The nanobody covered an exposed strand of a UPF0237 protein from Methanosarcinaceae, J5839_00910, together with parts of a neighbouring helix, loop and strand. Greasy side chains mingled with polar and charged ones across this surface. All structures and changes in binding described here were computed, and none was checked by measurement.

Target sequence: MMADRFVITVIGVDTVGIVAGVTRIMADYRVNIVDIRQTLMDDIFTMLMIGEVVSESFVLADFQKAMDEKGKEFNVEIRVQHENVFRQMHRI

Starting nanobody: QVQLVESGGGSVQAGGSLRLSCAASGNTSFLLMIGWFRQAPGKEREGVAALDLVLGSTYYADSVKGRFTVSLDNAKNTVYLQMNSLKPEDTALYYCAASYNYSRYKILDPEQYDYWGQGTQVTVSA

The two are predicted to dock like this:
């Protein structure tokens, strides 16, 4: 079985609570959290997440909207990309 | 940027109990995994128990399930390992470890952890 996988990228100033906020949205949309990598460079926060969709009722547009609203709340940039698109754009 | 200090080790007879503590300090708000590992003489370091700070779940090696319990006191930034029904094969140097990363399928893999304590010795006599 092939599950859709997404790369979630968060970039912004060091903000406590953004991981909890993002992972709550992941749970609400039944996206399994596979891997999280965080880097702090001074006060610059970056996070890369791999999420795996296991629900047939998943709607990407709703998930993206929820993530965009969360990004505005924490004043950070959140991007959601399908893994295949991410790999072609970044030659991973 | 994270310091971990273990305590509570010691000597106990088989069947006894010990509680290990791991006090975390420094930039702890970004930690996503924290766990207990052990290394017996001549053996590789192995995962014992871990806390998933993303989902709040606990994980245990098969060899300790039902006997060990990991827990967290957020107010004290302290993680505990309650060890019951101890066996001689539990004898080892026990380490606390933590990571800013999360790996769902490798939470008991020591290679996934960036910060390590000095270790506390547990010795279980027959």
């Amino acid at each position: 079985m092939m599950a859709d996988r997404f790369v979630i990228t968060v970039i912004g100033v060091d903000t406590v609570g953004i991981v909890a906020g993002v992972t709550r949205i992941m749970a609400d949309y039944r996206v399994n959290i596979v891997d999280i990598r965080q880097t702090l460079m001074d006060d610059i926060f970056t996070m890369l997440m791999i999420g795996e969709v296991v629900s047939e009722s998943f709607v990407l547009a709703d998930f993206q909207k929820a993530m965009d609203e969360k990004g505005k709340e924490f004043n950070v940039e959140i991007r959601v990309q399908h893994e295949n698109v991410f790999r072609q754009m970044h030659r991973i | 940027q994270v310091q971990l200090v273990e305590s509570g080790g010691g000597s106990v007879q088989a069947g006894g109990s010990l509680r290990l503590s791991c006090a975390a300090s420094g930039n702890t708000s970004f930690l996503l995994m924290i766990g207990w590992f052990r290394q017996a003489p001549g053996k590789e370091r192995e995962g014992v128990a871990a806390l998933d700070l993303v989902l709040g779940s606990t994980y245990y090696a098969d060899s300790v399930k039902g006997r060990f319990t990991v827990s967290l006191d957020n107010a004290k930034n302290t993680v505990y390992l309650q060890m019951n029904s101890l066996k001689p094969e539990d004898t080892a140097l026990y380490y606390c470890a933590a990571s800013y990363n999360y790996s769902r399928y490798k939470i008991l893999d020591p290679e996934q952890y960036d910060y390590w304590g000095q270790g506390t010795q547990v010795t279980v006599s027959a």

Residues are numbered sequentially along each chain, without an antibody numbering scheme. At the outset, the binder's CDR3 ran along the target strand, with backbone hydrogen bonds from Tyr100, Tyr102 and Arg104 to target Gln38, Ile36 and Val34, respectively. Phe30 and Leu32 of CDR1 and Val54 of CDR2 added hydrophobic packing. Each mutant was made from, and compared with, the best design so far, called the reference.

F30R+L32H+N101F, compared with the starting reference, was predicted to reduce affinity greatly. Binder Phe30 had rested on target Val16, Leu40 and Phe45, Leu32 on Ile36 and Gln38, and Asn101 had hydrogen-bonded to the Gln38 backbone. The mutant could not be placed reliably on the target. It put polar groups into greasy sites and removed a hydrogen-bonding amide, any of which may have been costly.

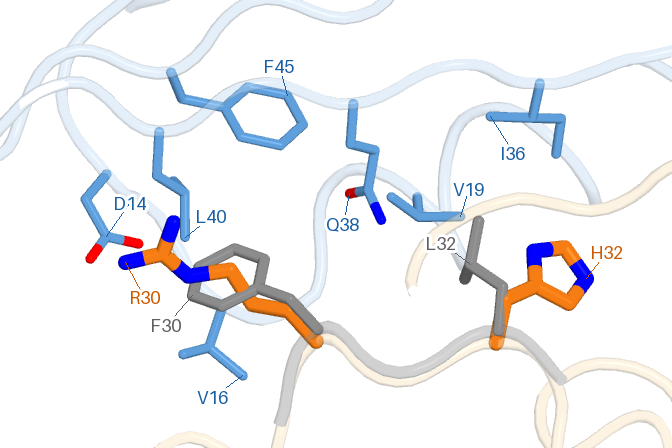
F30R+L32H laid onto the earlier pose near target Val16, Ile36, Leu40 and Phe45, with old side chains gray, new ones orange and target residues blue. Throughout, dashed lines are the polar contacts of just the one model drawn; only those that persist from model to model count as bonds in the text.

For the N101Y+S103M variant, the computed verdict was strongly detrimental. Binder Asn101 had lain against target Arg37 while bonding to the Gln38 backbone, and Ser103 had only grazed Val34 and Asp35. Again no dependable binding mode emerged. Both replacements were bulkier, and a tyrosine probably could not reproduce the short reach of the asparagine amide.

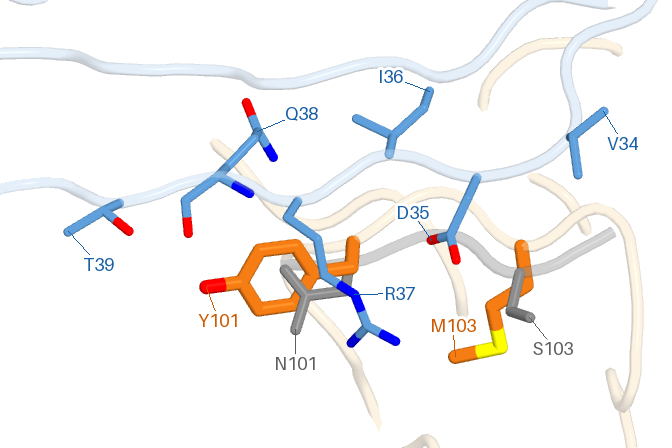
N101Y+S103M laid onto the earlier pose beside target Val34, Asp35, Arg37 and Gln38.

Bearing S29H+Y102W, the binder was predicted to bind about as strongly as before. In CDR1, Ser29 had brushed target Val16, and His29 found no lasting partner. In CDR3, Trp102 kept the tyrosine's backbone bond to target Ile36 and its packing on Ile33 and Ile36, and also reached Val34. The larger ring fitted but brought no evident net benefit, so the starting design remained the reference.

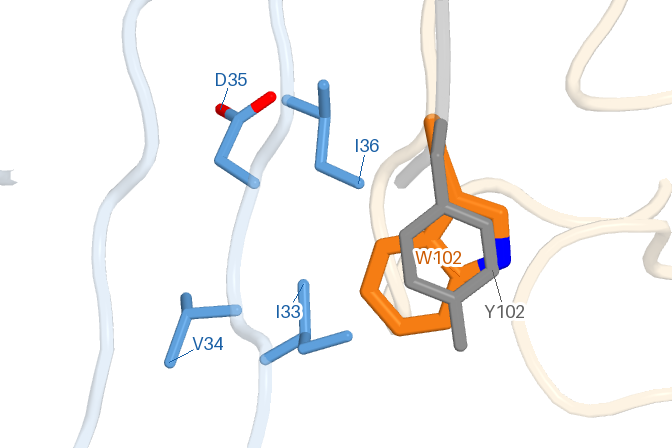
Y102W beside target Ile33, Val34, Asp35 and Ile36.

F30L+S103T+Y105G was predicted to enhance affinity, and it became the reference. Binder Leu30 retained the backbone hydrogen bond to target Gln38 and the packing on Leu40, though it gave up Val16 and Phase45 contact. Thr103 formed a hydrogen bond to target Arg37 that serine had lacked, while Gly105 shed the tyrosine's faint contact with Val34 and Glu52. Threonine's extra methyl group may have helped orient its hydroxyl, but the gain could not be assigned to any one edit.

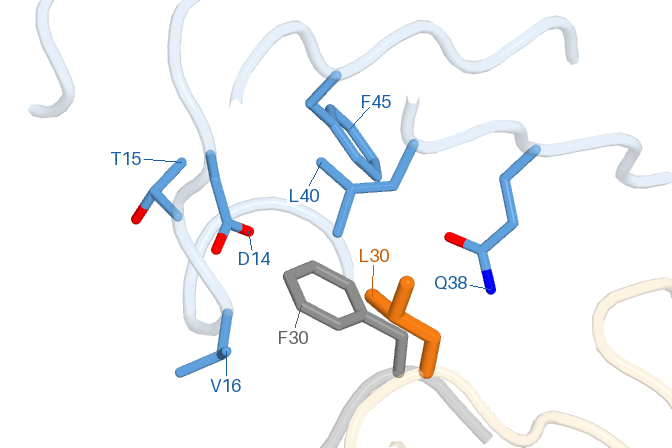
F30L among target Val16, Gln38, Leu40 and Phe45.

When S29H+Y102W was evaluated on this new background, the computed verdict was beneficial, and both edits were carried forward. Binder Trp102 again spanned target Ile33, Val34 and Ile36. This time His29 hydrogen-bonded to target Asp14 and packed against Asp14 and Val16, and binder Asn27 settled onto Leu40. The smaller neighbour at position 30 may have let CDR1 sit differently. An edit that looks neutral can be worth revisiting once its surroundings have changed.

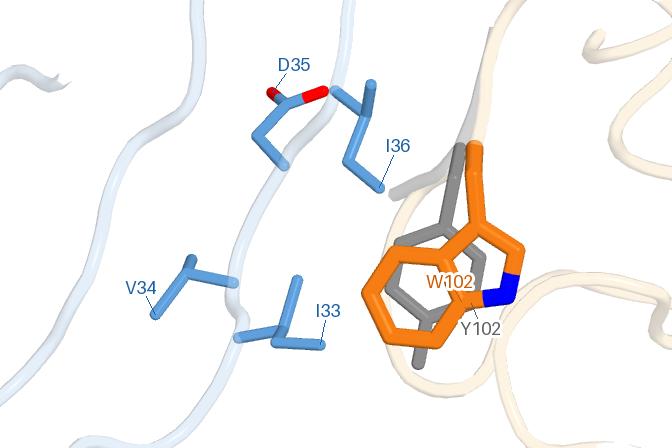
Y102W against the target strand from Ile33 to Ile36.

With L32T+V54I+W102D, the binder was expected to bind far less strongly. Its Leu32, Val54 and Trp102 had all converged on target Ile36, and the mutant yielded no trustworthy complex. Threonine offered less hydrophobic surface than leucine, and aspartate put a charge where a broad ring had covered greasy side chains. Disruption of this cluster was a plausible cause.

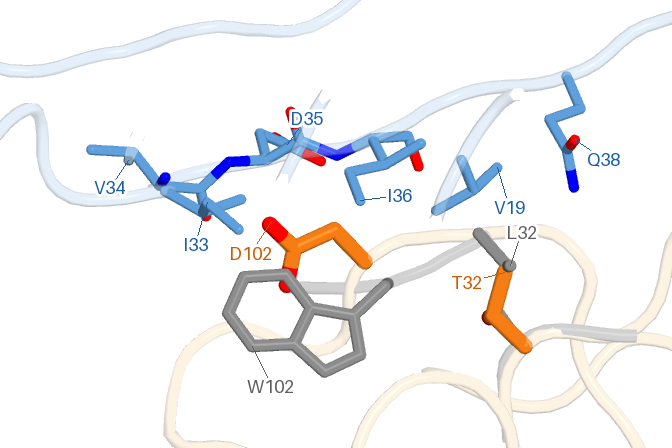
W102D+L32T laid onto the earlier pose near target Ile33, Val34, Ile36 and Gln38.

H29N+Y100H+R104V was predicted to lower affinity sharply relative to the reference. Binder His29 had engaged target Asp14, and Tyr100 had bonded to Gln38 through its backbone. Arg104, besides holding Val34, by now formed a salt bridge with target Glu52, despite the like charge of Arg5 nearby. Valine could not supply that bridge, but without a reliable model of the mutant complex, the three edits could not be told apart.

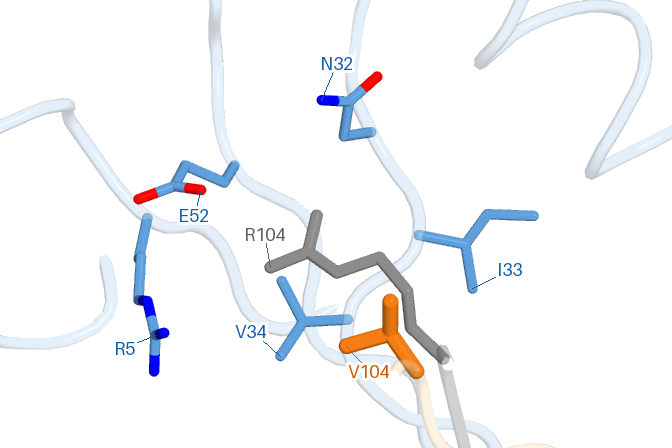
R104V near target Arg5, Val34 and Glu52.

The L30V+L32M+R104H variant also came out as heavily detrimental in the prediction. In the reference, binder Leu30 reached target Leu40 and Phase45, and Leu32 lay on Ile36 and Gln38. The mutant's position on the target was uncertain. Valine is shorter than leucine, methionine is more flexible, and histidine is a poor substitute for arginine in a salt bridge, so even these fairly mild changes may have added up.

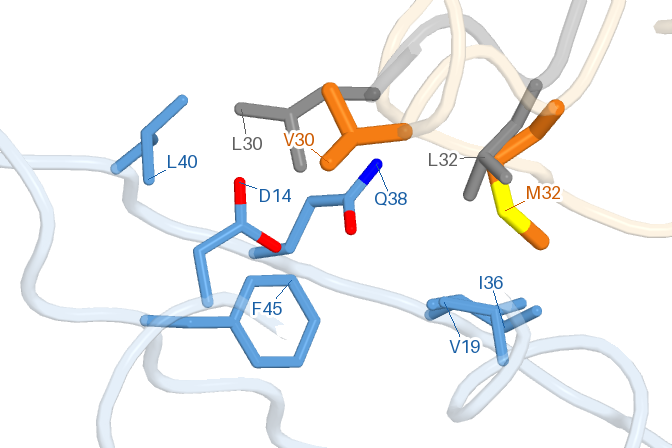
L30V+L32M near target Ile36, Gln38, Leu40 and Phe45.

Carrying H29Y+N101S+T103I, the binder was modelled as binding much more weakly, with no settled orientation. All three original side chains had made hydrogen bonds to the target: His29 to Asp14, Asn101 to the Gln38 backbone, and Thr103 to Asp35 and Arg37. Tyrosine and serine would place their polar groups at different distances, and isoleucine has none, so this network probably suffered.

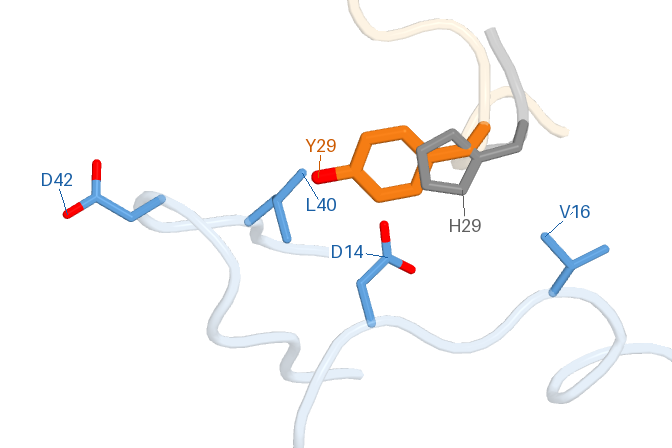
H29Y laid onto the earlier pose near target Asp14, Val16, Leu40 and Asp42.

L32Y+V54I was predicted to cause a large drop in affinity. Both binder positions had packed on target Ile36, and enlarging them together left no convincing bound arrangement. Crowding was a reasonable inference here, although size alone could not account for the earlier mutants with smaller or similar residues at position 32.

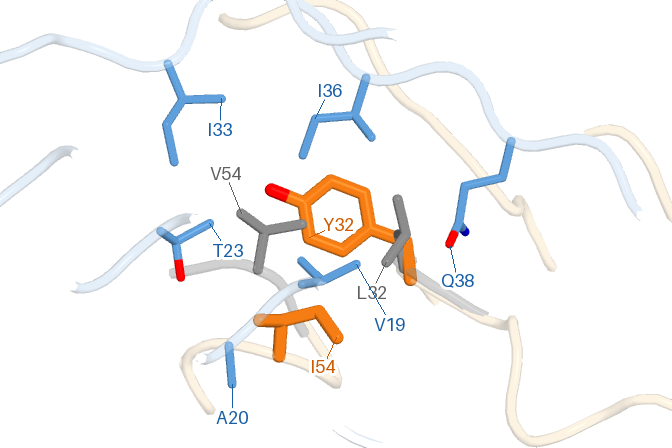
V54I+L32Y laid onto the earlier pose near target Val19, Thr23, Ile36 and Gln38.

For Y100R+R104V, the computed effect was strongly unfavorable. Binder Arg100 kept the backbone bond to target Gln38, and Val104 kept both the backbone bond and the packing at Val34. The salt bridge to Glu52 disappeared, as did binder Asn27's packing on Leu40. Relief from the nearby positive charge of target Arg5 evidently did not compensate, and intact backbone bonds were not enough.

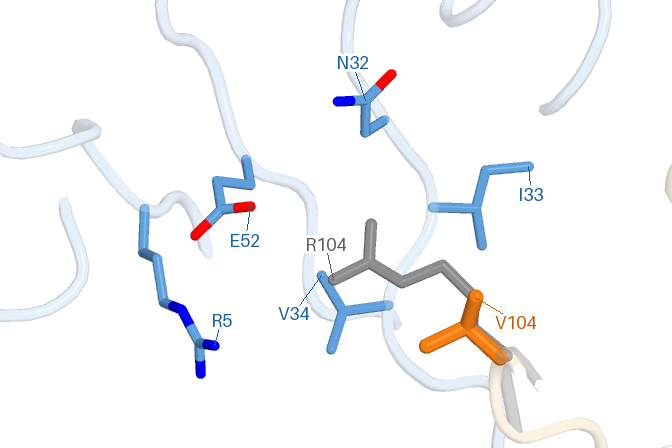
R104V with target Arg5, Asn32, Val34 and Glu52.

With L30Y+L32E+L55F in place, the binder was predicted to hold the target far less tightly, and no credible complex was obtained. Its Leu30 had occupied the patch at target Leu40 and Phe45, whereas Leu55 in CDR2 had had no regular partner. Glutamate at position 32 would bring a charge against target Ile36, a likely penalty whatever the two new rings did.

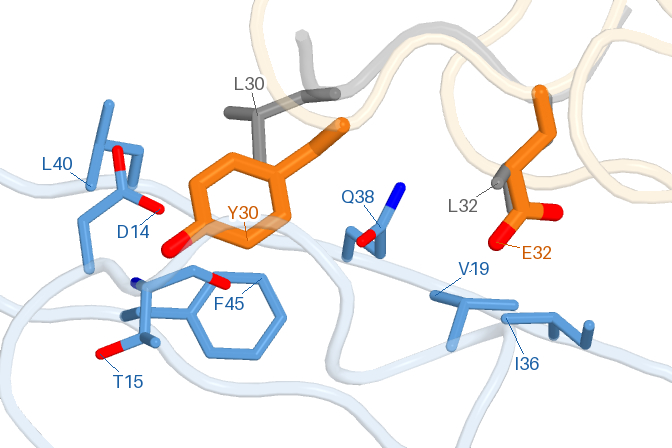
L30Y+L32E laid onto the earlier pose near target Ile36, Gln38, Leu40 and Phe45.

L55G+R104S, set against the reference, was predicted to reduce affinity. Binder position 55 stayed clear of the target. Ser104 preserved the backbone bond and packing at target Val34 but lost the bridge to Glu52, and binder Asn27 again left Leu40. This pointed once more to the value of the arginine, though glycine might also have loosened CDR2.

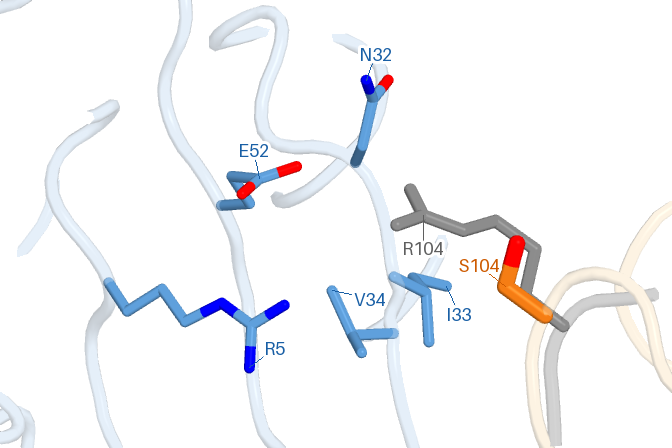
R104S near target Arg5, Val34 and Glu52.

The S57G+Q112Y variant was judged beneficial in the prediction and became the reference. Neither serine nor glycine at binder position 57 in CDR2 touched the target steadily, and Tyr112 in CDR3 only skimmed target Arg37, as glutamine had. The contacts did not explain this gain.

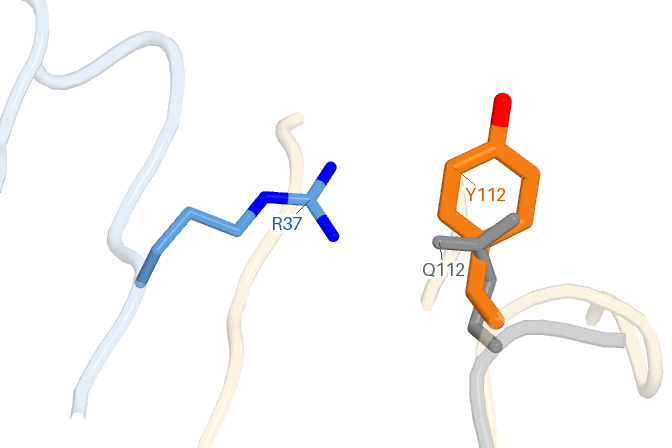
Q112Y beside target Arg37.

Bearing T103I+Y112H, the binder was expected to bind less strongly. Its Ile103 packed on target Arg37 but could not make threonine's hydrogen bonds to Asp35 and Arg37, and His112 lost the light touch on Arg37. Threonine and isoleucine both branch close to the backbone, so the missing hydroxyl was a likely contributor.

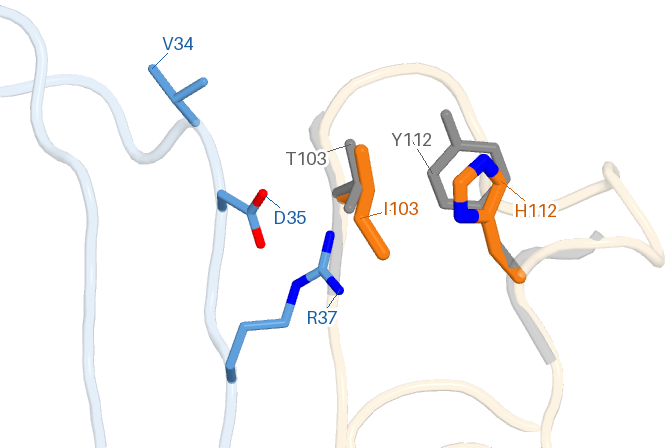
T103I+Y112H near target Val34, Asp35 and Arg37.

N27T+Y100E+Y112T was predicted to weaken affinity substantially. The binder's threonines lost the marginal contacts of Asn27 with target Leu40 and of Tyr112 with Arg37. Glu100 retained the backbone bond to Gln38, while binder Arg104 moved away from target Arg5 and stopped packing on Val34. With histidine, arginine and glutamate all appearing in much poorer mutants, Tyr100 may have helped shape CDR3, though it was never changed alone.

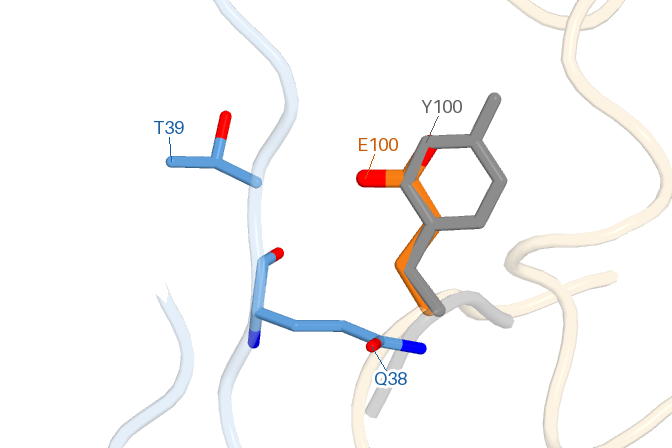
Y100E beside target Gln38 and Thr39.

For L55R+W102I+T103K, the computed verdict was again a large loss. Binder Arg55 packed on target Ile33, which leucine had scarcely reached, and Lys103 traded threonine's hydrogen bonds for a salt bridge with Asp35. Ile102, however, held only Ile36, leaving Ile33 and Val34, and binder Val54 shifted from Ile36 to Thr23. The new contacts apparently could not make up for what was lost, including the cover around Ile36.

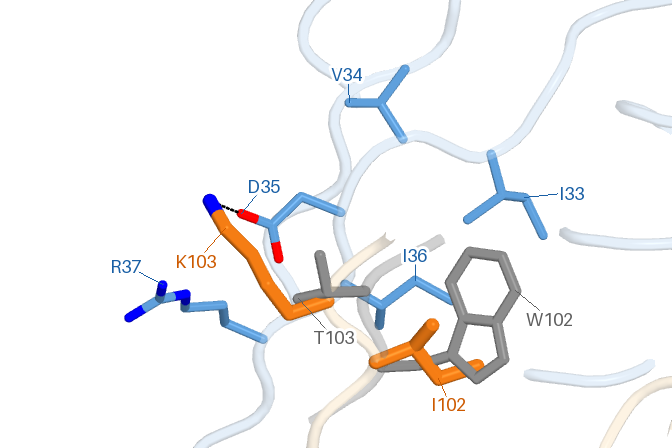
W102I+T103K along the target strand from Ile33 to Arg37.

With L32D+V54P, the binder was predicted to bind far more weakly and could not be positioned with confidence. Its Leu32 and Val54 had both pressed on target Ile36. Aspartate would be costly to bury there, and proline could have distorted CDR2.

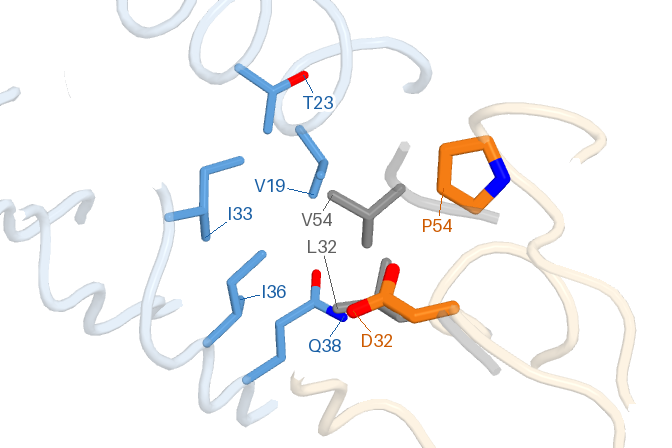
L32D+V54P laid onto the earlier pose near target Val19, Thr23, Ile36 and Gln38.

The best design overall carried S29H+F30L+S57G+Y102W+S103T+Y105G+Q112Y. It was predicted to bind far better than the starting nanobody, with a confidently modelled interface.

Final nanobody: QVQLVESGGGSVQAGGSLRLSCAASGNTHLLLMIGWFRQAPGKEREGVAALDLVLGGTYYADSVKGRFTVSLDNAKNTVYLQMNSLKPEDTALYYCAASYNWTRGKILDPEYYDYWGQGTQVTVSA

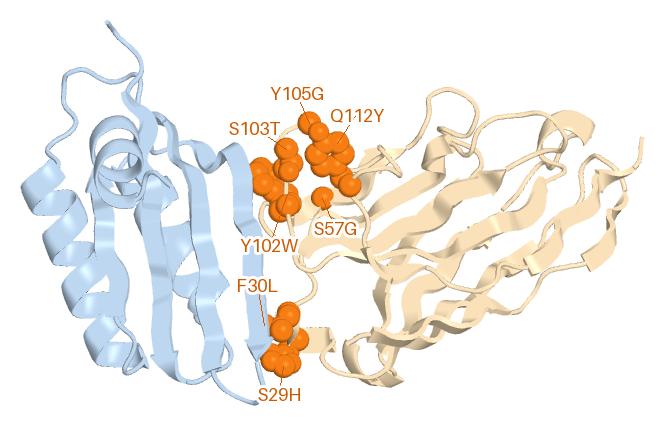
The whole final complex, with the target pale blue, the binder pale orange and the side chains that differ from the start shown as orange spheres.

For this target, the predictions favored a binder whose CDR3 backbone paired with the strand at Val34, Ile36 and Gln38, supported by hydrophobic cover around Ile36. On the binder, that meant leucine at 32, valine at 54 and a large aromatic residue at 102, with tryptophan in the best design. Leucine at 30 suited the adjacent target patch of Leu40 and Phe45.

The favored polar partners were binder His29 for target Asp14, Asn101 for the Gln38 backbone, Thr103 for Asp35 and Arg37, and Arg104 for Glu52. Binder Tyr100 was best retained, and Gly57, Gly105 and Tyr112 accompanied predicted gains without a clear role at the interface. The predictions argued against charge or added bulk at binder position 32, shrinking the ring at 102, replacing Asn101, and giving up the hydroxyl at 103 or the arginine at 104. Because every mutant combined several edits, these preferences rested on recurring patterns, with no single residue tested in isolation.